Student: The binder covers a mostly helical surface, mixing aromatic, polar and charged side chains, on a bacterial DNA mimic protein DMP19 C-terminal domain-containing protein.

The target sequence is: MDKQEVAELVKVMEDEVNKGGFHQFFYNNAGDNTMEIIQALETIGALKMADIVKRAASMFPGGIPPKDRFVRQRILLANFPHAVAFESLNNEFFDYPDNLSSLVKRHLQQG

The starting minibinder, 71 residues long, is: MSKEEKFAELLAFLIAQIFVFGENFLLSIAYRKRRKEKNGEPFTEEDFRELFEDFLKYIREAISDFFDEVA

Structure prediction before any mutation:
Amino acid sequence: MDKQEVAELVKVMEDEVNKGGFHQFFYNNAGDNTMEIIQALETIGALKMADIVKRAASMFPGGIPPKDRFVRQRILLANFPHAVAFESLNNEFFDYPDNLSSLVKRHLQQG
Amino acid sequence: MSKEEKFAELLAFLIAQIFVFGENFLLSIAYRKRRKEKNGEPFTEEDFRELFEDFLKYIREAISDFFDEVA
């Protein structure tokens, strides 16, 4: 995964979660890349944010959000018909335990 | 499954999507206000308009998907 791809994955996740929490993130196309986003967060050293995303992802049946967005949306609405299901994890994200912008910038500069 | 049963199932899913979009819209207002307050910035009419347009975009996309699936 190149440095620009890492930065883009983190940015897309950050934008979606800030807009509508993890429910919106999983609903939209950004959720297609949930596992890649976890890897990108680990790569830049955002380990607390990676843990938050991992825990949100683990709420899906089978422990992993499906890559197929249509399948994922149906599972999401069937199992979590109300966005409040992710509210605890959303609040953890909003505390910003990792400074994502600084970590992304540092990662891009390392090579 | 009959044509009528498929249509009813797809319509029920569309209604569920719209309900969730409404909840997400209300939460997005709260989240944006929280972020603005943390940064010492006001929540403005433009913030609301942007969030509302996103909400409408999700509804429009769901309706488009609905018609694609019933075709």

Tutor: All structures and binding effects here are computational predictions, not experimental measurements.

Student: Is Y31->T + R34->M, in the binder's first helix, harmful or helpful to the complex?

Tutor: Harmful, by prediction. In the starting binder, Y31 packs against target G20 and F94 and hydrogen-bonds to N90, while R34 meets target N91 and F94. The variant cannot be placed reliably, and neither mutation can be blamed alone.

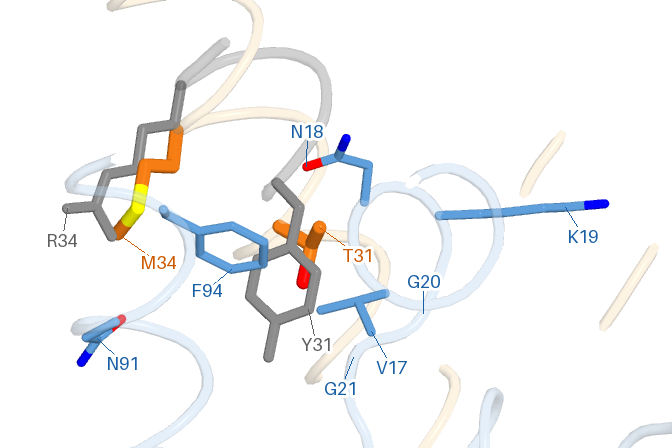
Y31->T + R34->M near target G20, N91 and F94, with old side chains gray, new ones orange and target residues blue. These views use one predicted model apiece and draw its polar contacts as dashes; the text goes by what most predictions agree on, which may be fewer bonds.

Student: What does L27->F + E69->D do to binding?

Tutor: It is predicted to impair binding. Binder L27 rests on target A83, while E69, in the second helix, has no steady partner. The variant's position is uncertain, so the cause stays open.

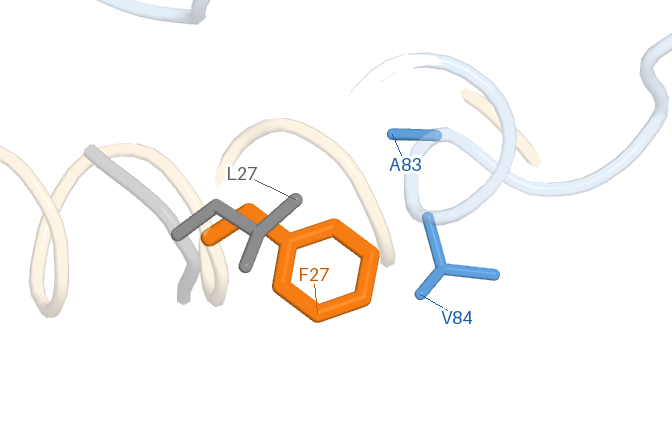
L27->F beside target A83 and V84.

Student: Does E23->R + K38->Q damage binding?

Tutor: It does; predicted binding suffers. Binder E23 hydrogen-bonds to target H82 and the A83 backbone, whereas K38 only grazes target F94. Reversing the charge at 23 may disrupt those bonds, but no dependable structure shows it.

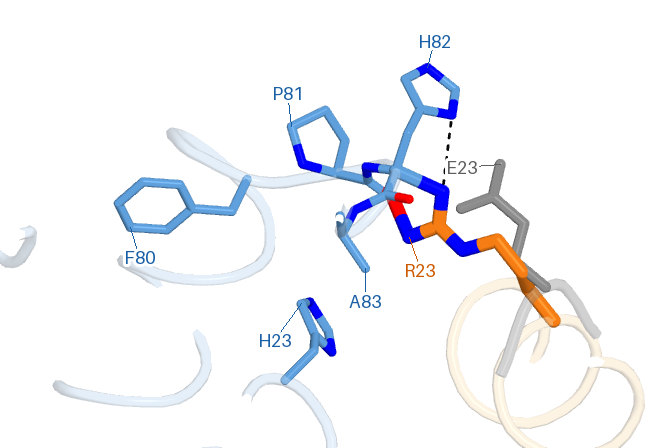
E23->R near target P81, H82 and A83.

Student: Is R34->F alone harmful or helpful?

Tutor: Harmful in the model. Phenylalanine could in principle pack against target F94, but it cannot replace arginine's hydrogen bond to target N91. That is an inference, since the new binding geometry is unresolved.

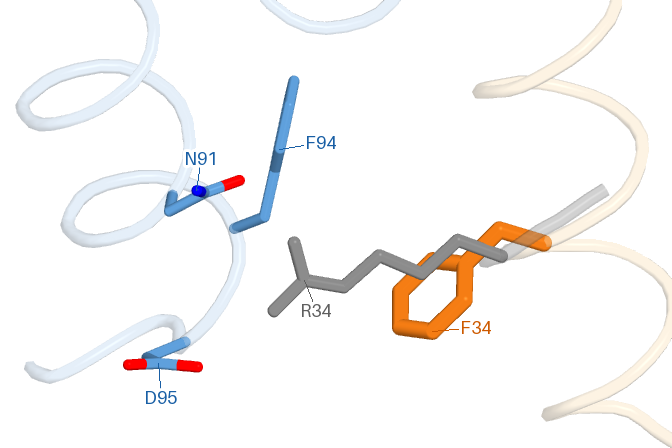
R34->F near target N91, F94 and D95.

Student: Explain what Y58->V does.

Tutor: It leaves predicted binding about unchanged. Binder Y58, in the second helix, packs against and hydrogen-bonds to target N28. Valine's contacts are uncertain, but the tyrosine seems dispensable. The starting design remains the running best.

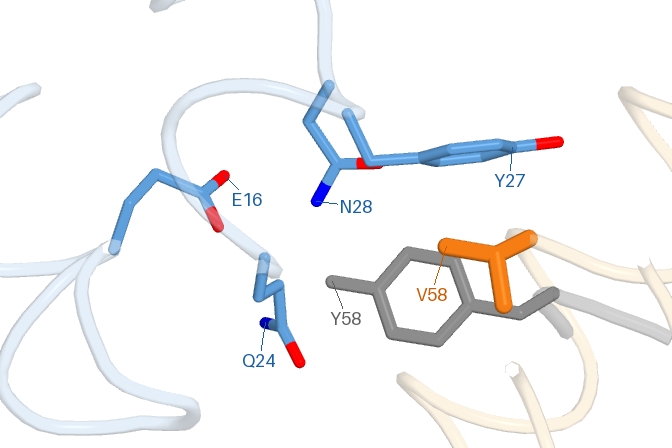
Y58->V near target Q24, Y27 and N28.

Student: Assess whether Q17->E + R34->A damages binding.

Tutor: It does; modelled binding suffers. Binder Q17 hydrogen-bonds to target Y27 and touches L77. Glutamate adds a charge there, and alanine is presumably too short to reach target N91 and F94. With no trustworthy placement, either mutation could be responsible.

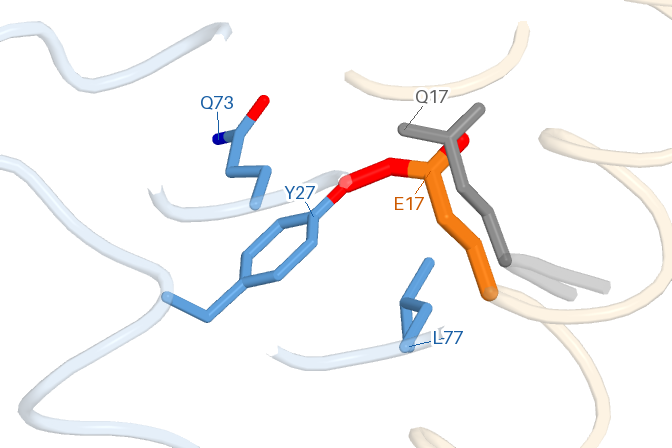
Q17->E near target Y27, Q73 and L77.

Student: Is L51->A + Y58->M harmful or helpful?

Tutor: Very helpful, by prediction, and this becomes the running best. Binder M58 packs against target Q24 and Y27, where tyrosine met N28. Elsewhere, binder A16 reaches target L77, V20 reaches target P81, and N24 bonds to the target's G20 backbone, although binder Q17 and V20 give up other contacts. Flexible methionine may let the helices settle differently. Position 51 has no steady target contact either way, but could affect the fold, so the credit belongs to the pair.

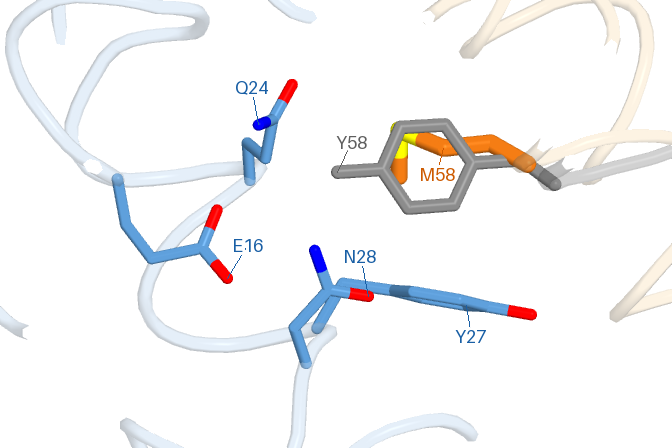
Y58->M near target Q24, Y27 and N28.

Student: On that background, what does E69->N do?

Tutor: It greatly impairs predicted binding. In the running best, binder E69 forms a salt bridge with target R74. The shorter, neutral asparagine only brushes target F70 and R74, suggesting that this arginine favors an acidic partner.

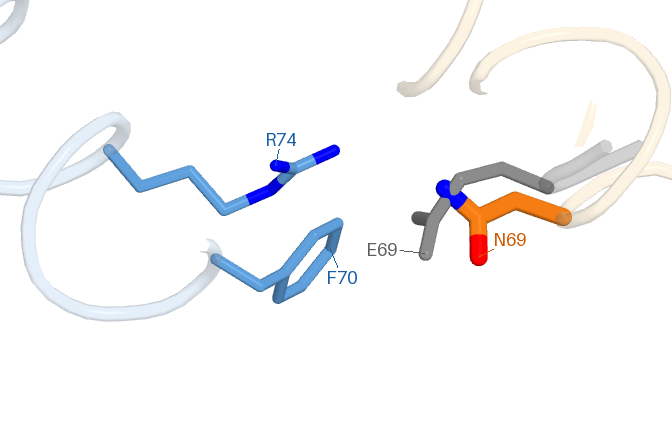
E69->N beside target F70 and R74.

Student: Does R34->V damage binding?

Tutor: It does; computed binding suffers badly. Binder R34 here hydrogen-bonds to target N91, lies against F94 and pairs with D95. Valine keeps none of this, probably lacking both reach and polarity. A new bond from binder R35 to the target's N18 backbone does not compensate.

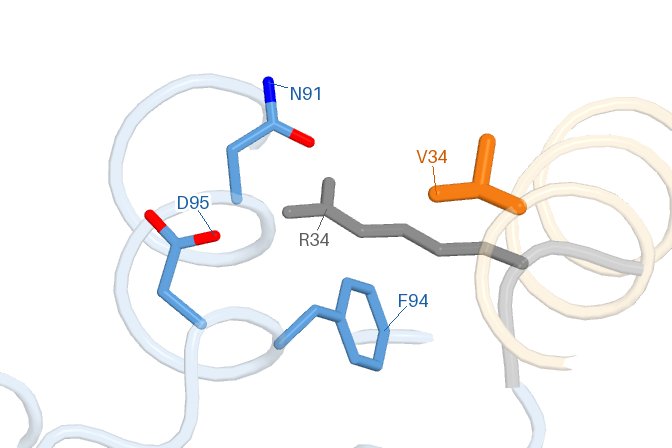
R34->V near target N91, F94 and D95.

Student: Does E23->Q + R35->K harm or help the complex?

Tutor: It is predicted to harm it greatly. Binder Q23 still touches target H82 and bonds to the P81 and A83 backbone, but the hydrogen bond to H82 is gone. Binder K35 also loses arginine's packing against target N18. Either loss may matter.

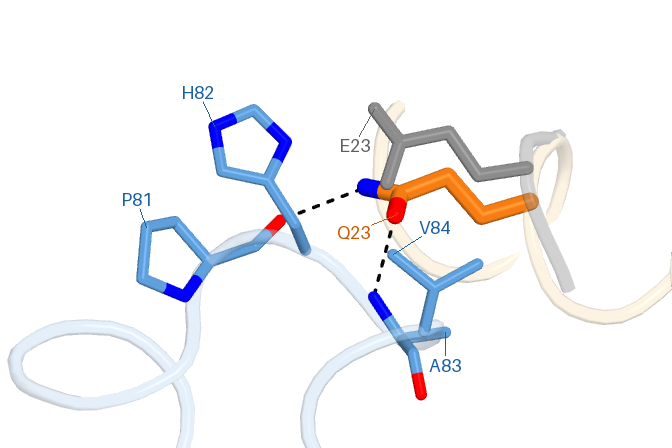
E23->Q near target P81, H82 and A83.

Student: Explain what L27->K + A62->K does.

Tutor: It sharply weakens modelled binding. Binder K27 keeps leucine's contact with target A83 but loses V84, while K62 packs against target Y27, which alanine hardly reached. Binder R32 also ends up near the like-charged target K19. A charge may suit the small hydrophobic patch poorly, though the two mutations are not separated.

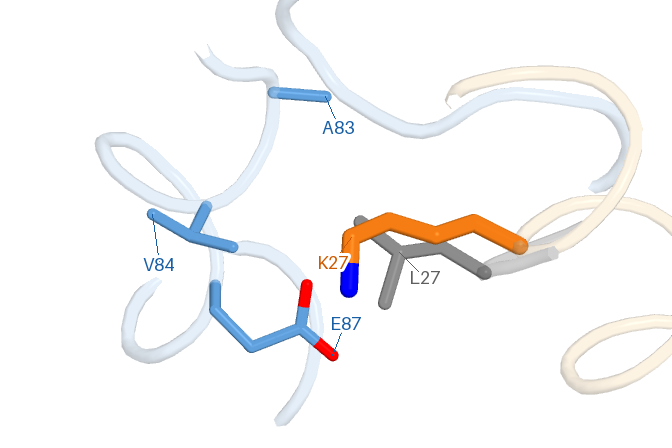
L27->K near target A83, V84 and E87.

Student: Assess whether F13->M damages binding.

Tutor: It does; predicted binding falls steeply. Binder F13 lies against target Q73, R74 and L77. Methionine keeps these and adds F70, so the local contacts do not explain the result. Binder V20 and L27 lose target P81 and V84, respectively, so perhaps the rigid ring helps seat the helix.

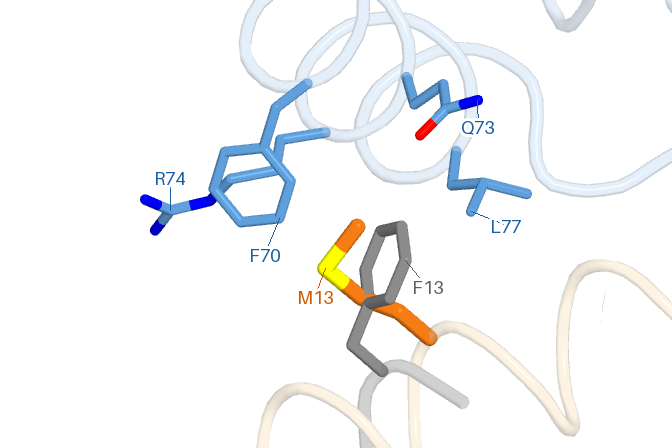
F13->M among target F70, Q73, R74 and L77.

Student: Is E23->R by itself harmful or helpful?

Tutor: Very harmful, in the prediction. No reliable bound arrangement emerges. Glutamate can accept hydrogen bonds from target H82 and the A83 backbone, and arginine, a long, positive donor, probably cannot fill that role.

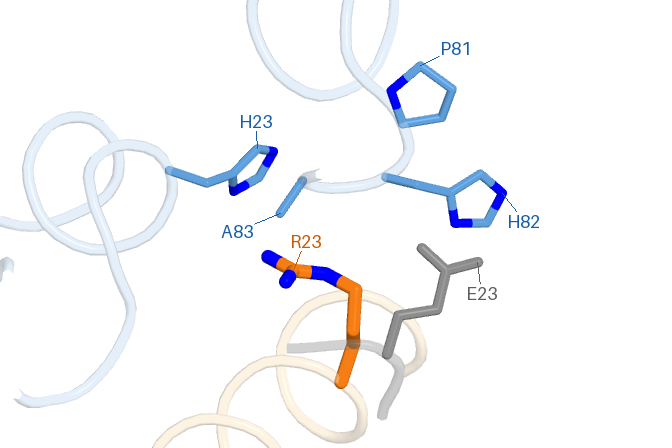
E23->R near target H23, H82 and A83.

Student: What does S28->Y do to binding?

Tutor: It impairs computed binding. Binder S28 hydrogen-bonds to the backbone of target K19, whereas tyrosine lies against G20 instead, and binder V20 loses target H23. A small polar side chain seems to fit better so close to the target's backbone.

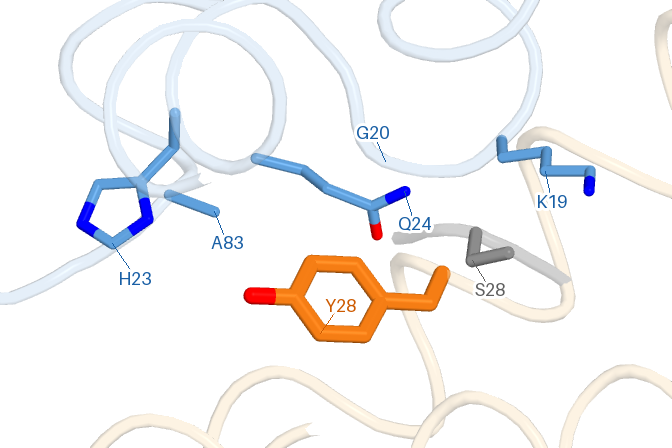
S28->Y near target K19, G20 and H23.

Student: Does E23->D + E69->A damage binding?

Tutor: It does, and the predicted loss is large. The shorter binder D23 keeps the bond to the target's A83 backbone but loses H82, while A69 gives up the salt bridge to target R74. Both losses echo earlier variants, but their shares are unknown.

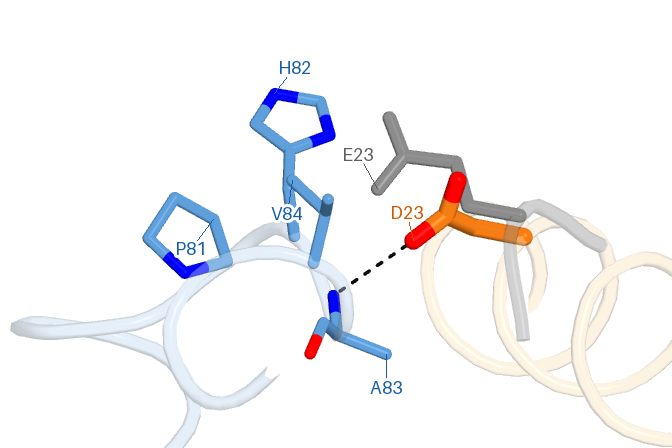
E23->D near target P81, H82 and A83.

Student: Is R34->E harmful or helpful?

Tutor: Harmful, as modelled. Glutamate holds none of arginine's contacts with target N91, F94 and D95, and D95 might repel it. Yet neutral valine fares worse, so losing arginine's interactions is a likelier common cause than repulsion.

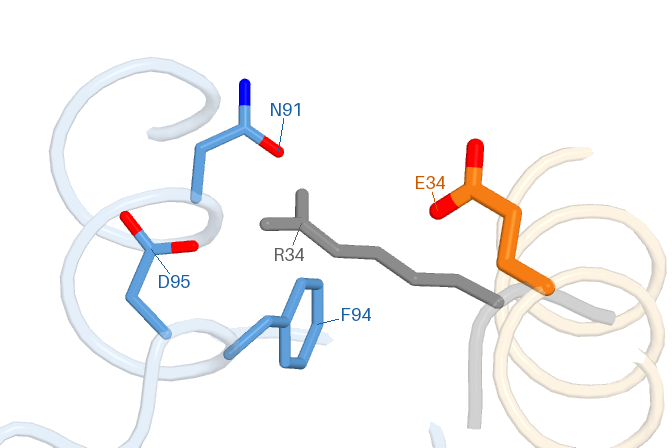
R34->E near target N91, F94 and D95.

Student: Explain what L10->E does.

Tutor: It enhances predicted binding and is carried into the running best. Binder L10, early in the first helix, scarcely meets target R74, while glutamate forms a salt bridge with it. Binder Q17 regains its hydrogen bond to target Y27, though some packing is lost elsewhere. The charge pairing plausibly explains the gain.

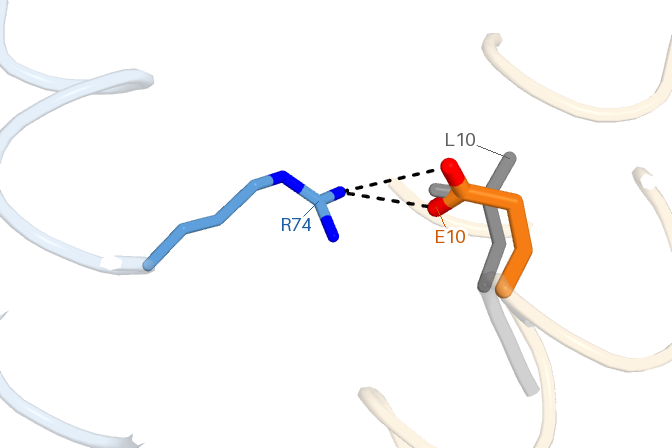
L10->E beside target R74.

Student: From there, does R32->Q damage binding?

Tutor: It does; expected binding drops sharply. Binder R32 only skims target K19, and glutamine has no steady contact, so direct contacts explain little. The effect may be indirect: binder R34 loses its salt bridge to target D95, even as binder D54 gains one with target K19.

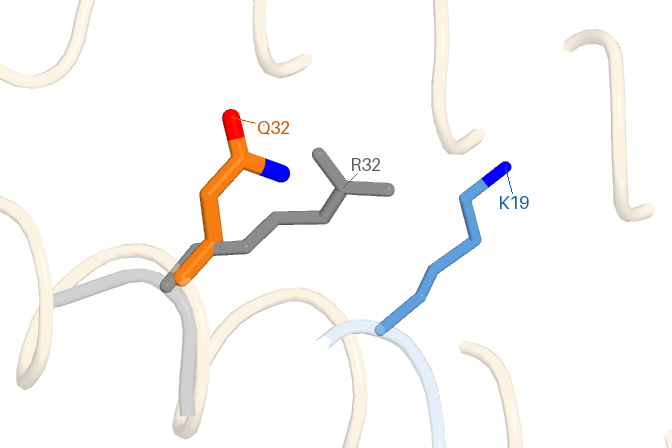
R32->Q near target K19.

Student: Is Y31->R harmful or helpful?

Tutor: Helpful, by prediction, and it joins the running best. Binder Y31 packs against target G20, E87 and F94 and hydrogen-bonds to E87 and N90. Arginine keeps the F94 contact and makes a salt bridge with E87, although binder R34 no longer rests on target F94. Its long stem and charged tip seem to suit neighboring aromatic and acidic residues.

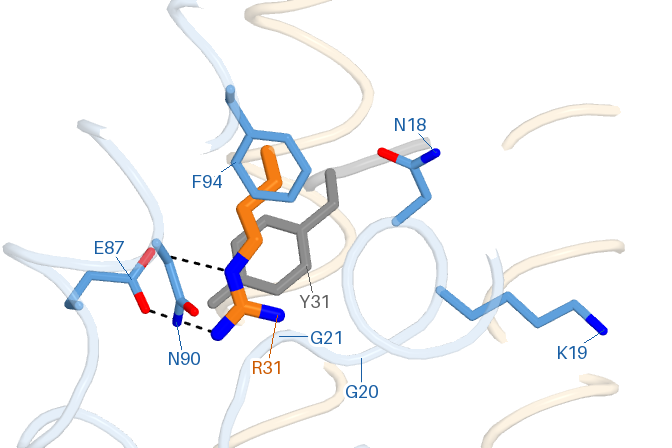
Y31->R near target G20, E87, N90 and F94.

Student: Which design is best overall?

Tutor: The one carrying L10->E + Y31->R + L51->A + Y58->M. It is predicted to bind far better than the start, with a confidently modelled interface.

Its sequence is: MSKEEKFAEELAFLIAQIFVFGENFLLSIARRKRRKEKNGEPFTEEDFREAFEDFLKMIREAISDFFDEVA

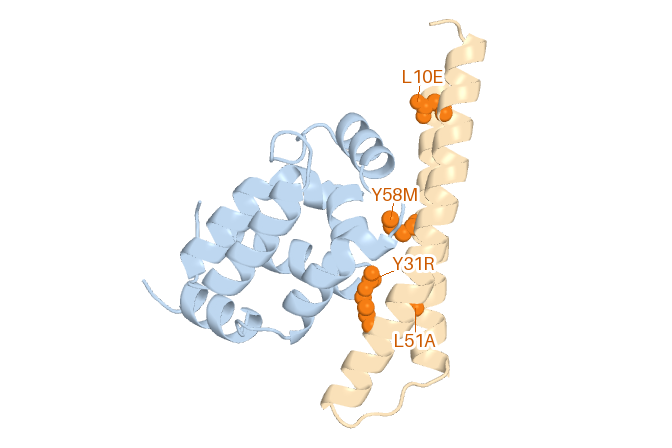
The whole final complex, with the target pale blue, the binder pale orange and the side chains that differ from the start as orange spheres.

Student: What does this target want from a binder?

Tutor: The predictions favor a first helix with complementary charges toward each end: glutamate at 10 for target R74, and arginines at 31 and 34 for target E87, N91, F94 and D95. Between them, they favor phenylalanine at 13 against target Q73, R74 and L77, glutamate at 23 for target H82 and the A83 backbone, leucine at 27 over target A83 and V84, and a small serine at 28 by the target's K19 backbone. In the second helix, they favor methionine at 58 against target Q24 and Y27, together with alanine at 51, and glutamate at 69 near target F70 and R74.

They disfavor reversing the charge at binder position 23, removing the ring at 13, putting a bulky ring at 28, or replacing arginine at 34. They also favor keeping binder R32, although it hardly touches the target.